# Antibody Fv variants against proteasome assembly chaperone 3

The target was proteasome assembly chaperone 3 from Rhizoctonia solani.

Target sequence: METTPTASPFKITSHYTPSDTEGGHHIVSHITHLIDSYFIWVGGTVERPDSLQVPPPQAGGLLADNEANQQDSIPDSRSVEILVAQAMQTGSLAKDFSCAMPTTQISTPALGVPIFRSRDSDESLALSQRLARRFKKQIFLSLDIPVLIKTSGQTSYFMSQVEKHLLVTLRSFNNQ

Starting Fv, with heavy (HC) and light (LC) chains each numbered sequentially: VH: EVTLKESGPALVKPTQTLTLTCTFSGFSLSNSLAEVGWIRQPPGKALEWLANIYGVEIKLYNPSLKNRLTISKDTSKNQVVLTMTNMDPVDTATYYCARLSIFYADVWGQGTMVTVSS VL: DIQMTQSPSSLSASVGDRVTITCLASEDIDGDLAWYQQKPGKAPKLLIYAASNLQSGVPSRFSGSGSGTDYTLTISSLQPEDFATYYCQQYFILPYTFGGGTKVEIK

Computed backbone of the complex, before any changes:
């Protein structure tokens, strides 16, 4: 039996975390899985997956594989993919973009390099360093903070939700 | 006040599937930030993390038990369900559900003792 | 997996004593550590999160400290209700792991 090498074909995943406030910005991310690296775009949207005109989920697919009592309101993976693609198209891919490398030394911060700096923030550098150290992976992080979030003084709260979203999402990859 | 209550069988035969339900009062599982986990404690031994669920689709399992565990939410019933297959006497423990604040448990249920024997 | 080593495994102390419990992680956990108190027949109760942050409703005689791999729970003046078993937990990476516990008993 041939083992699957760690250099398997390119994998791309899309993720969505709804806001905990009505009318708030949902967190969306697009993650390219590379050898020992994640290439991450993360941003916000006010759009929901169920507000998109997509075909209905296939009958019996996810429900047949999951015997739990799940509701019809669960977004399918295709709706999330389309939502994330739309958010990326209307956003900025390189406005605040950093790369960080893990380190093996105890209590040593991950090495990080800003690739593109935003005029009004460089939040991606610190976050990419924390993620690289925690997951022991090289992290390329493109961060797209919605203009309304910046102009309303909500950047710190939004960033806390972005970090939570990425922590939970990346942990789920290591648990597969 | 937030409370959690575990329910399920007290006795399970080896090889059977255990199903445990955690019912919440005082907060809503429809909150997208709510994270719920299961932890067990064999008699006289340390605590062991089993699984967490965050949102609807993000599920985290203890890798040593991953092939045996399934966690799910039913937000309409305000419940989380844990299923553990192929039970063995070494799985005898008190099973707790907990609400997590991000990744640590800030509210615990009272626990339910599950004994696995013939 | 990150192993959490608690010491001592048990101790005896009198009311009013200062008690110190140590938790060592096998890797740097960047302060992602919680402390729990568990009384016999009861569920654990959160005392400290993020190594040093006191949970709401927990008496101020409890404090946590440490960084990197070395963490400490301190009870500044032991009270009758503090006789229990104490657990540390790391939540830095999966799987989340607990220490073996420290039983604090009446001398």
């Amino acid at each position: 039996m041939e083992t699957t090498p760690t250099a398997s074909p390119f994998k791309i995943t899309s993720h969505y975390t709804p806001s905990d406030t009505e009318g708030g910005h949902h967190i969306v991310s697009h993650i390219t899985h590379l050898i020992d690296s994640y290439f991450i775009w993360v941003g916000g949207t006010v759009e929901r997956p169920d507000s998109l005109q997509v075909p209905p989920p296939q009958a019996g697919g996810l429900l047949a594989d999951n015997e739990a009592n799940q509701q019809d309101s669960i977004p399918d993976s295709r709706s999330v993919e389309i939502l994330v693609a739309q958010a990326m198209q209307t956003g900025s891919l390189a406005k605040d973009f950093s790369c960080a490398m893990p380190t093996t030394q105890i209590s040593t911060p991950a090495l990080g390099v800003p690739i593109f700096r935003s005029r009004d923030s460089d939040e991606s550098l610190a976050l990419s360093q924390r993620l690289a150290r925690r997951f022991k992976k090289q992290i390329f992080l493109s961060l797209d903070i919605p203009v309304l979030i910046k102009t309303s003084g909500q950047t710190s709260y939004f960033m806390s939700q972005v970090e939570k979203h990425l922590l939970v999402t990346l942990r789920s990859f290591n648990n597969q | 006040e937030v409370t959690l209550k575990e329910s399920g069988p007290a006795l399970v035969k080896p090889t059977q599937t255990l199903t445990l339900t955690c019912t919440f009062s005082g907060f809503s599982l429809s909150n997208s930030l709510a994270e719920v986990g299961w932890i067990r404690q064999p008699p006289g031994k340390a605590l062991e993390w089993l699984a967490n669920i965050y949102g609807v689709e993000i599920k985290l399992y203890n890798p040593s038990l991953k092939n045996r565990l399934t966690i799910s939410k039913d937000t309409s019933k305000n419940q989380v369900v844990l299923t553990m297959t192929n039970m063995d006497p070494v799985d005898t423990a008190t099973y707790y559900c907990a609400r997590l604040s991000i990744f640590y448990a800030d509210v615990w249920g009272q626990g339910t003792m599950v004994t696995v024997s013939s | 997996d990150i192993q959490m080593t608690q010491s001592p495994s048990s101790l005896s102390a009198s009311v009013g004593d200062r008690v110190t419990i140590t938790c060592l992680a096998s890797e740097d956990i960047d302060g992602d550590l919680a402390w729990y108190q568990q009384k016999p027949g009861k569920a654990p109760k959160l005392l400290i999160y993020a190594a040093s942050n006191l949970q709401s409703g927990v008496p101020s005689r409890f404090s946590g400290s440490g960084s990197g791999t070395d963490y400490t729970l301190t009870i500044s003046s032991l009270q009758p209700e503090d006789f229990a078993t104490y657990y540390c937990q790391q939540y830095f990476i999966l799987p989340y792991t607990f220490g073996g516990g420290t039983k604090v008993e009446i001398k």

All structures and statements about affinity here are predictions from modelled interfaces, and none was measured.

## The CDR3 loops and their neighbours

The first mutant, HC F103->L/LC D28->G, was expected to reduce affinity. HC F103 had rested against target L167, V168 and R171, while LC D28 had contacted target I106, S107 and R133. The mutant could not be placed reliably, so neither edit could be singled out.

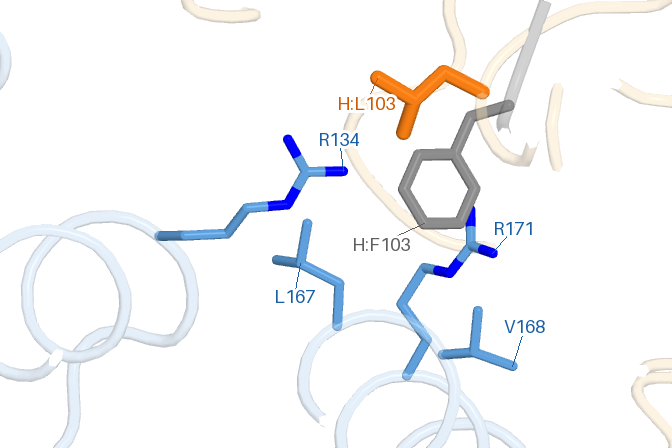
HC F103->L beside target R134, L167, V168 and R171, with the old side chain gray, the new one orange and target residues blue. Here and below, any dashes link polar atoms that lie close in one sampled model; the text counts only contacts that most of the models share.

HC N31->D/LC Y96->F was also predicted to reduce affinity. It put an acid near target D20 and removed the hydroxyl that could hydrogen-bond to target R171. With no dependable model of the complex, the cause stayed open.

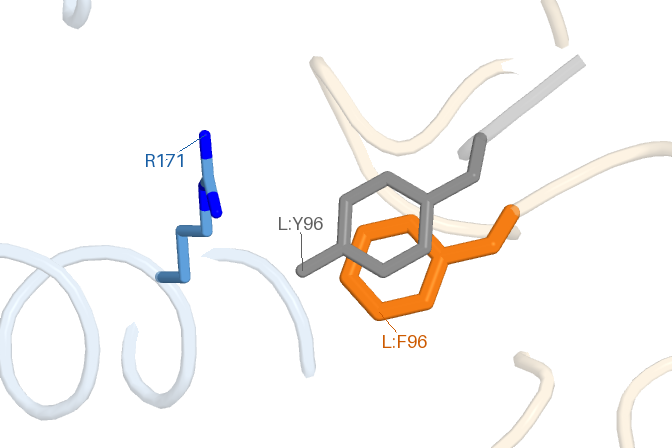
LC Y96->F beside target R171.

With HC V56->N/I102->W, affinity was expected to be greatly enhanced, and this mutant became the parent for subsequent edits. HC I102 had touched only target K164, whereas tryptophan spread across E163, K164 and L167. HC position 56 stayed marginal, but HC E35 gained a salt bridge to target K164 and HC E57 met target I74. Broader coverage of the helix by the indole seemed the likeliest explanation, although the edits were not separated.

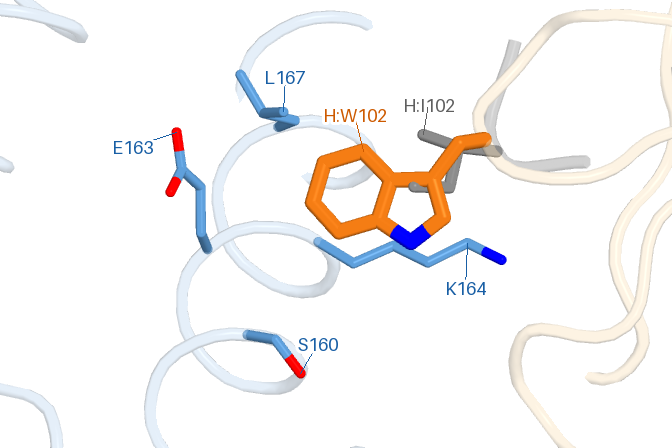
HC I102->W with target S160, E163, K164 and L167.

## CDR-H2 and the helix around target V168

HC E57->D was predicted to enhance affinity and was carried forward. Both acids lay against target I74. Elsewhere, LC F92 gained contact with target R133 and HC E35 lost its salt bridge, so the contacts offered no clear explanation.

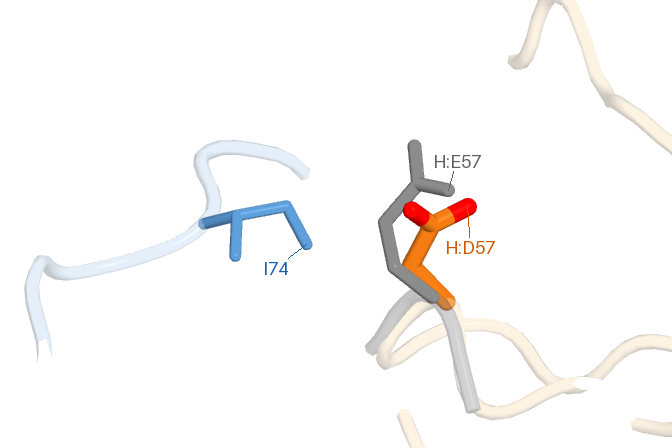
HC E57->D next to target I74.

A large reduction in affinity was expected from HC I58->H/LC D32->W. In the parent, HC I58 sat against target V168 and LC D32 paired with target R134. No trustworthy pose emerged, but either a polar ring at a hydrophobic contact or a bulky ring replacing a salt bridge could have been costly.

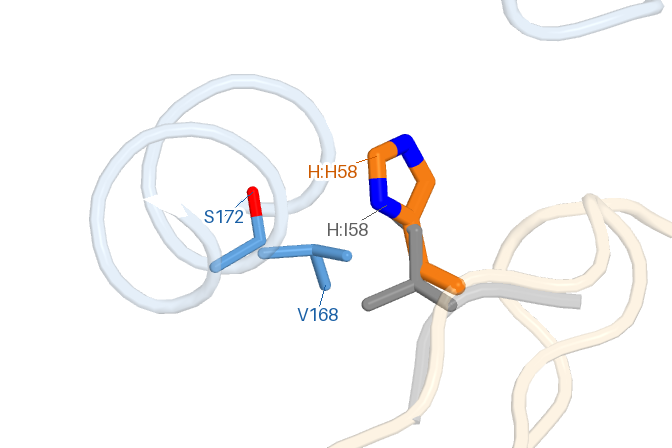
HC I58->H near target V168 and S172.

HC L60->I/W102->D was expected to reduce affinity. The isoleucine kept target R171 and N175 but lost S172. The aspartate formed a salt bridge with target K164 while giving up the tryptophan's contacts with S160, E163 and L167. The new charge pair apparently did not repay the combined loss of packing.

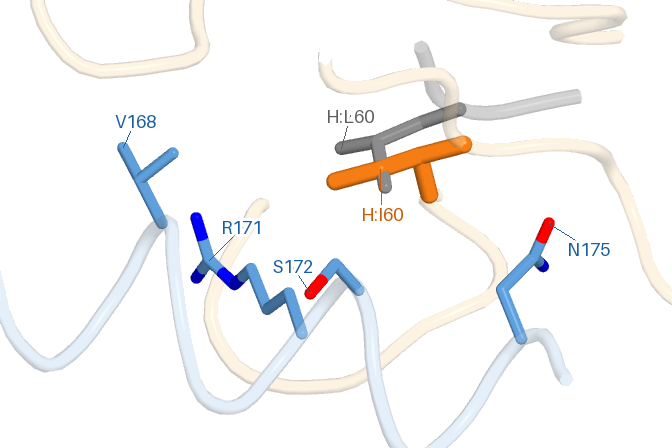
HC L60->I among target V168, R171, S172 and N175.

For HC E35->Y/I58->L, the prediction was sharply reduced affinity. HC E35 had only grazed target K164, HC I58 had met target V168, and the mutant had no reliable bound arrangement. Tyrosine may have crowded the site, or leucine's different branching may have fitted poorly.

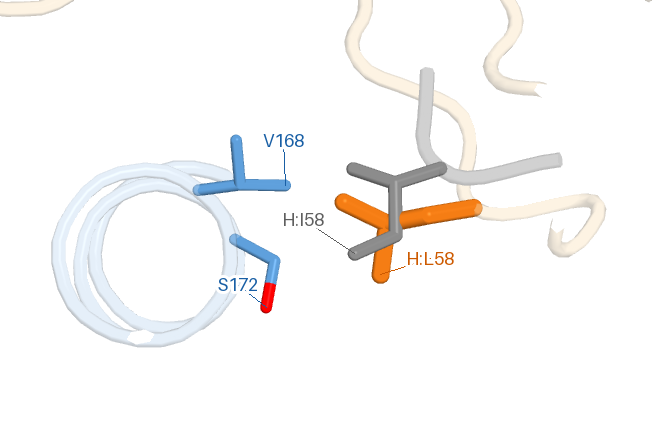
HC I58->L near target V168 and S172.

HC S32->E/I58->E was likewise expected to reduce affinity greatly. The parent's residues lay against target P18 and V168, respectively, and neither nonpolar side chain could compensate a buried carboxylate. That remained an inference, since this complex could not be modelled with confidence either.

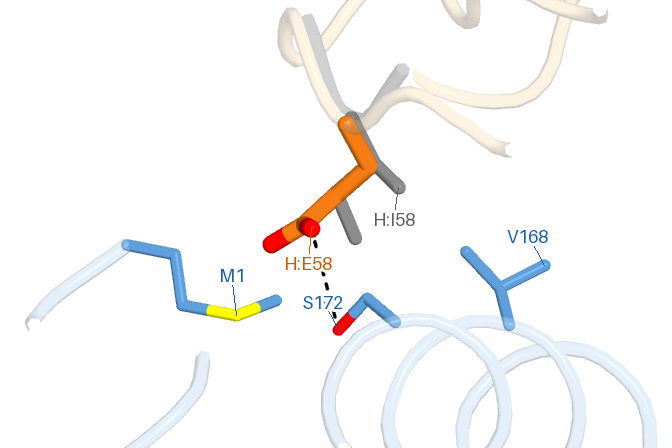
HC I58->E with target M1, V168 and S172.

## The aromatic residues around target L167 and R171

On its own, LC Y91->R was predicted to reduce affinity severely. Its backbone hydrogen bond to target R171 survived, but the one from LC F92 disappeared, as did the contact between HC W102 and target L167. The tyrosine may have supported both CDR3 loops, and a positive charge probably suited this arginine-rich surface poorly.

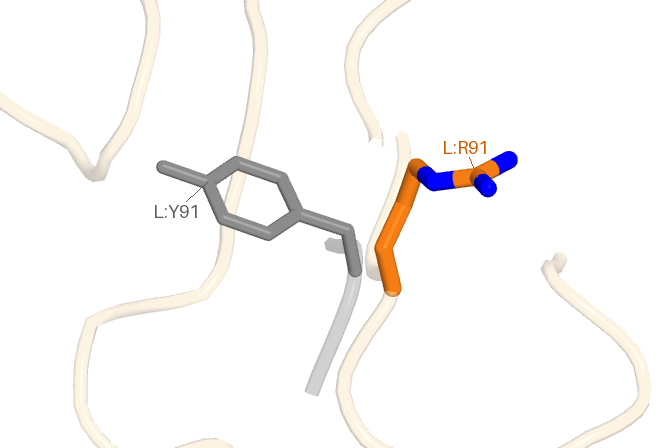
LC Y91->R, with no target residue close enough to be drawn.

Much reduced affinity was also expected for HC F103->V/LC L94->F. Valine lost target L167 and V168 and scarcely reached R171, while the new LC phenylalanine only skimmed target N175. HC W102 and L60 also lost contacts. Both mutants that shrank HC F103 thus fared worse, suggesting a need for its ring, although each carried another edit.

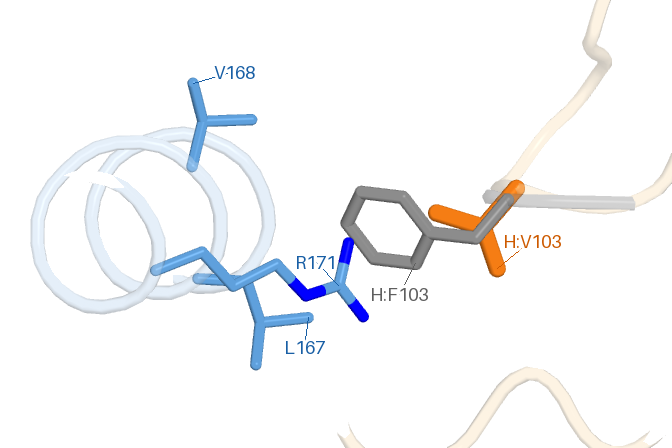
HC F103->V facing target L167, V168 and R171.

HC S30->T/W102->Y was predicted to reduce affinity. Tyrosine retained target K164 and L167 but not S160 or E163, and threonine lost a faint contact with target Q71. As with aspartate at HC position 102, the result was consistent with a preference for the larger indole surface.

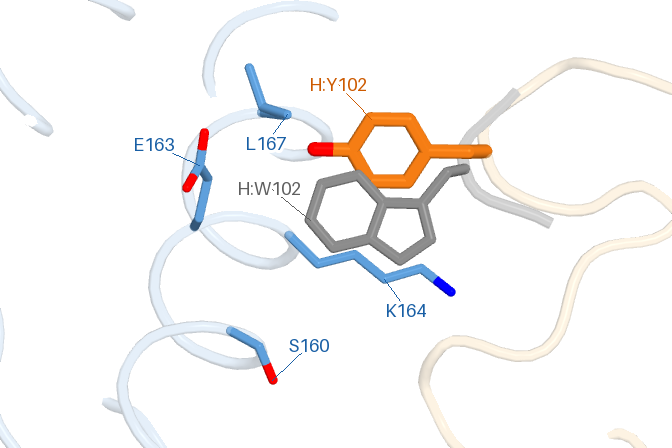
HC W102->Y with target S160, E163, K164 and L167.

## CDR-H1 and the target segment around P18

HC N31->K/S32->A was expected to enhance affinity and became the parent. Alanine kept the contact with target P18, lysine remained at the fringe of target D20, and LC L94 regained target R171. A methyl group may have suited the proline better, and lysine may have added some attraction to the acid, but no salt bridge appeared and the contacts did not settle the matter.

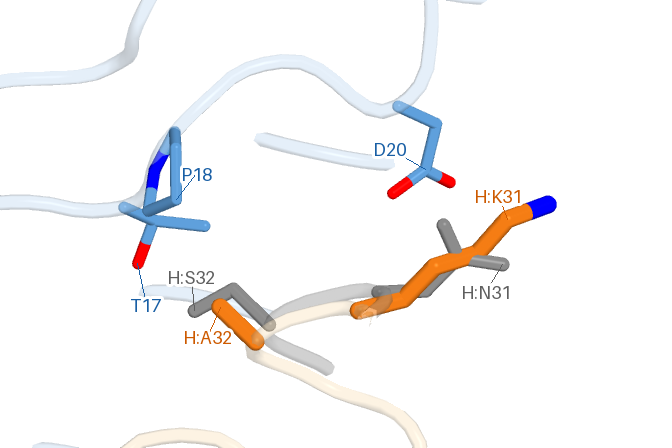
HC N31->K/S32->A beside target T17, P18 and D20.

Reduced affinity was the prediction for HC L33->V/LC F92->I. HC L33 had contacted target T17, K164 and V168, with a backbone hydrogen bond to K164, whereas valine merely brushed P18, D20 and Q161. The LC isoleucine kept target R134 and the backbone bond to R171 but lost R133. Both smaller residues seemed to give up useful packing, which a new hydrogen bond from HC N56 to target T17 did not offset.

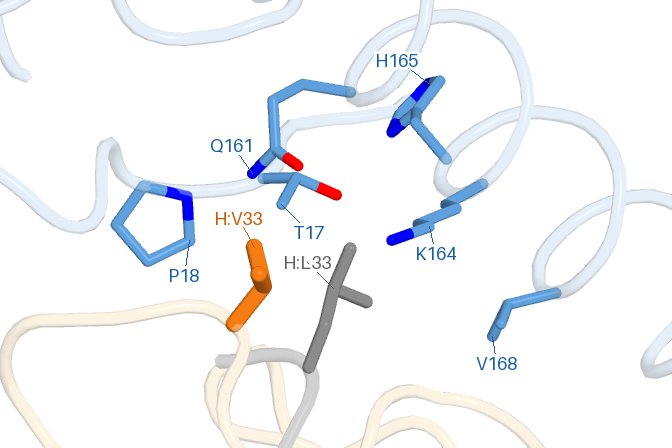
HC L33->V among target T17, P18, Q161, K164, H165 and V168.

## CDR-L1 and the basic patch

LC D28->Q was expected to leave affinity about the same, and the parent was retained. Glutamine lost the salt bridge to target R133 and the hydrogen bond to the S107 backbone, but lay against I106 and R133. The charge here appeared dispensable, although contacts gained by HC K31 and K66 may have compensated.

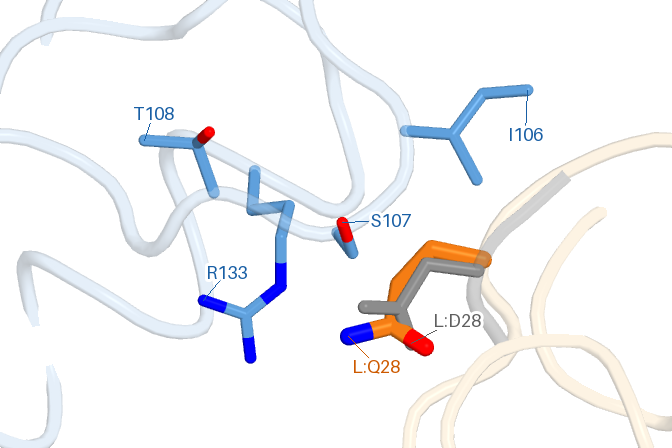
LC D28->Q with target I106, S107, T108 and R133.

LC E27->R/D30->E made little difference to predicted affinity and was not kept. Arginine traded a salt bridge with target K136 for a like-charge approach and a hydrogen bond to the R133 backbone. The longer acid at LC position 30 reached target R134 as well as R133, so gains and losses may have cancelled.

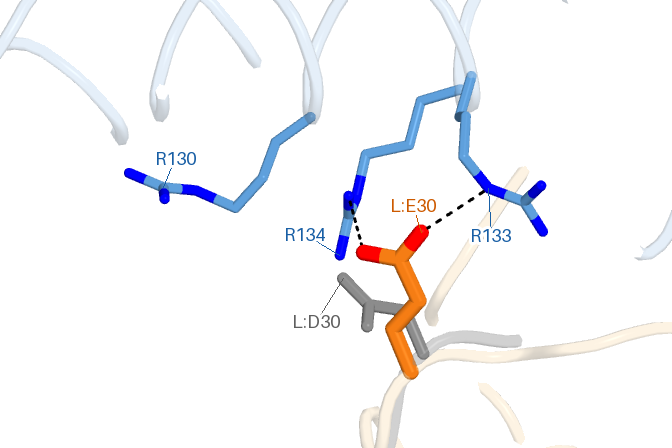
LC D30->E near target R130, R133 and R134.

LC D32->S/Y91->F was expected to reduce affinity. Serine replaced the salt bridge to target R134 with a hydrogen bond, and the phenylalanine backbone bonded to both R134 and R171. As with arginine at LC position 91, LC F92 lost its bond to target R171, and this time HC W102 lost target E163. Either the missing charge or the missing tyrosine hydroxyl could have been responsible.

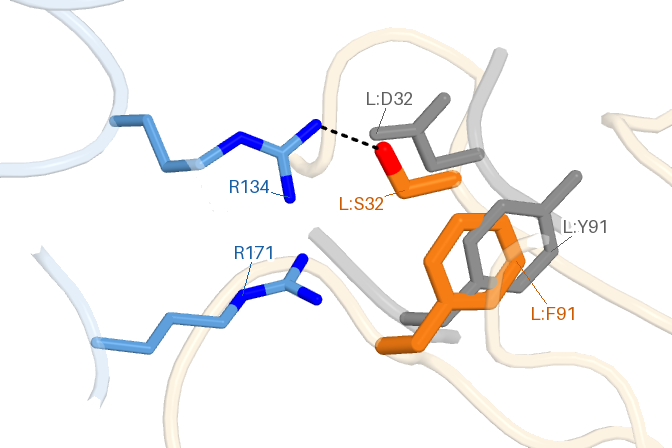
LC D32->S/Y91->F beside target R134 and R171.

## The tyrosines facing target V168 and R171

With HC Y54->F/LC Y96->L, expected affinity was essentially unchanged, and the parent stayed. Phenylalanine preserved the contact with target V168, while leucine gave up the hydrogen bond to target R171. Neither hydroxyl seemed essential, which cast some suspicion on HC N31->D in the earlier mutant containing LC Y96->F.

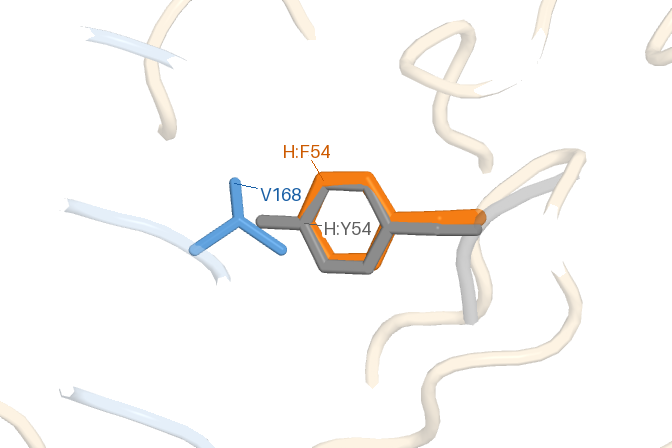
HC Y54->F against target V168.

## The whole interface

The best design carried HC N31->K/S32->A/V56->N/E57->D/I102->W with an unchanged LC. Its interface was modelled with confidence, and together the edits were expected to enhance affinity greatly over the start.

Final sequence: VH: EVTLKESGPALVKPTQTLTLTCTFSGFSLSKALAEVGWIRQPPGKALEWLANIYGNDIKLYNPSLKNRLTISKDTSKNQVVLTMTNMDPVDTATYYCARLSWFYADVWGQGTMVTVSS VL: DIQMTQSPSSLSASVGDRVTITCLASEDIDGDLAWYQQKPGKAPKLLIYAASNLQSGVPSRFSGSGSGTDYTLTISSLQPEDFATYYCQQYFILPYTFGGGTKVEIK

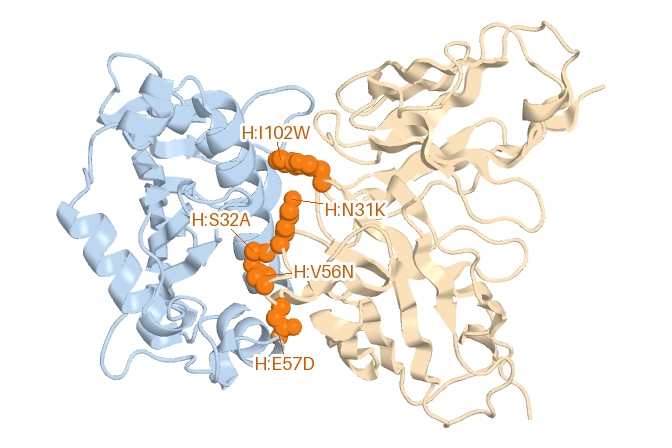
The final complex, with the target pale blue, the binder pale orange and side chains that differ from the start as orange spheres.

The predictions favored broad hydrophobic coverage of the target's helical surface from S160 to N175. That meant tryptophan at HC 102 and phenylalanine at HC 103, supported by HC L33, I58 and L60 and an aromatic ring at HC 54. At the edge, they favored the shorter acid at HC 57, and HC K31 together with A32 near target D20 and P18.

On the LC side, they favored keeping Y91 and F92, whose backbones held target R171, and an acidic CDR-L1 facing target R133 and R134. LC D32 looked worth preserving, whereas LC positions 27, 28 and 96 each tolerated a substitution.

The clearest edit to avoid was LC Y91->R. The predictions also went against mutants that shrank HC 33, 102 or 103, or replaced HC I58 or LC D32, though that evidence came entirely from paired edits.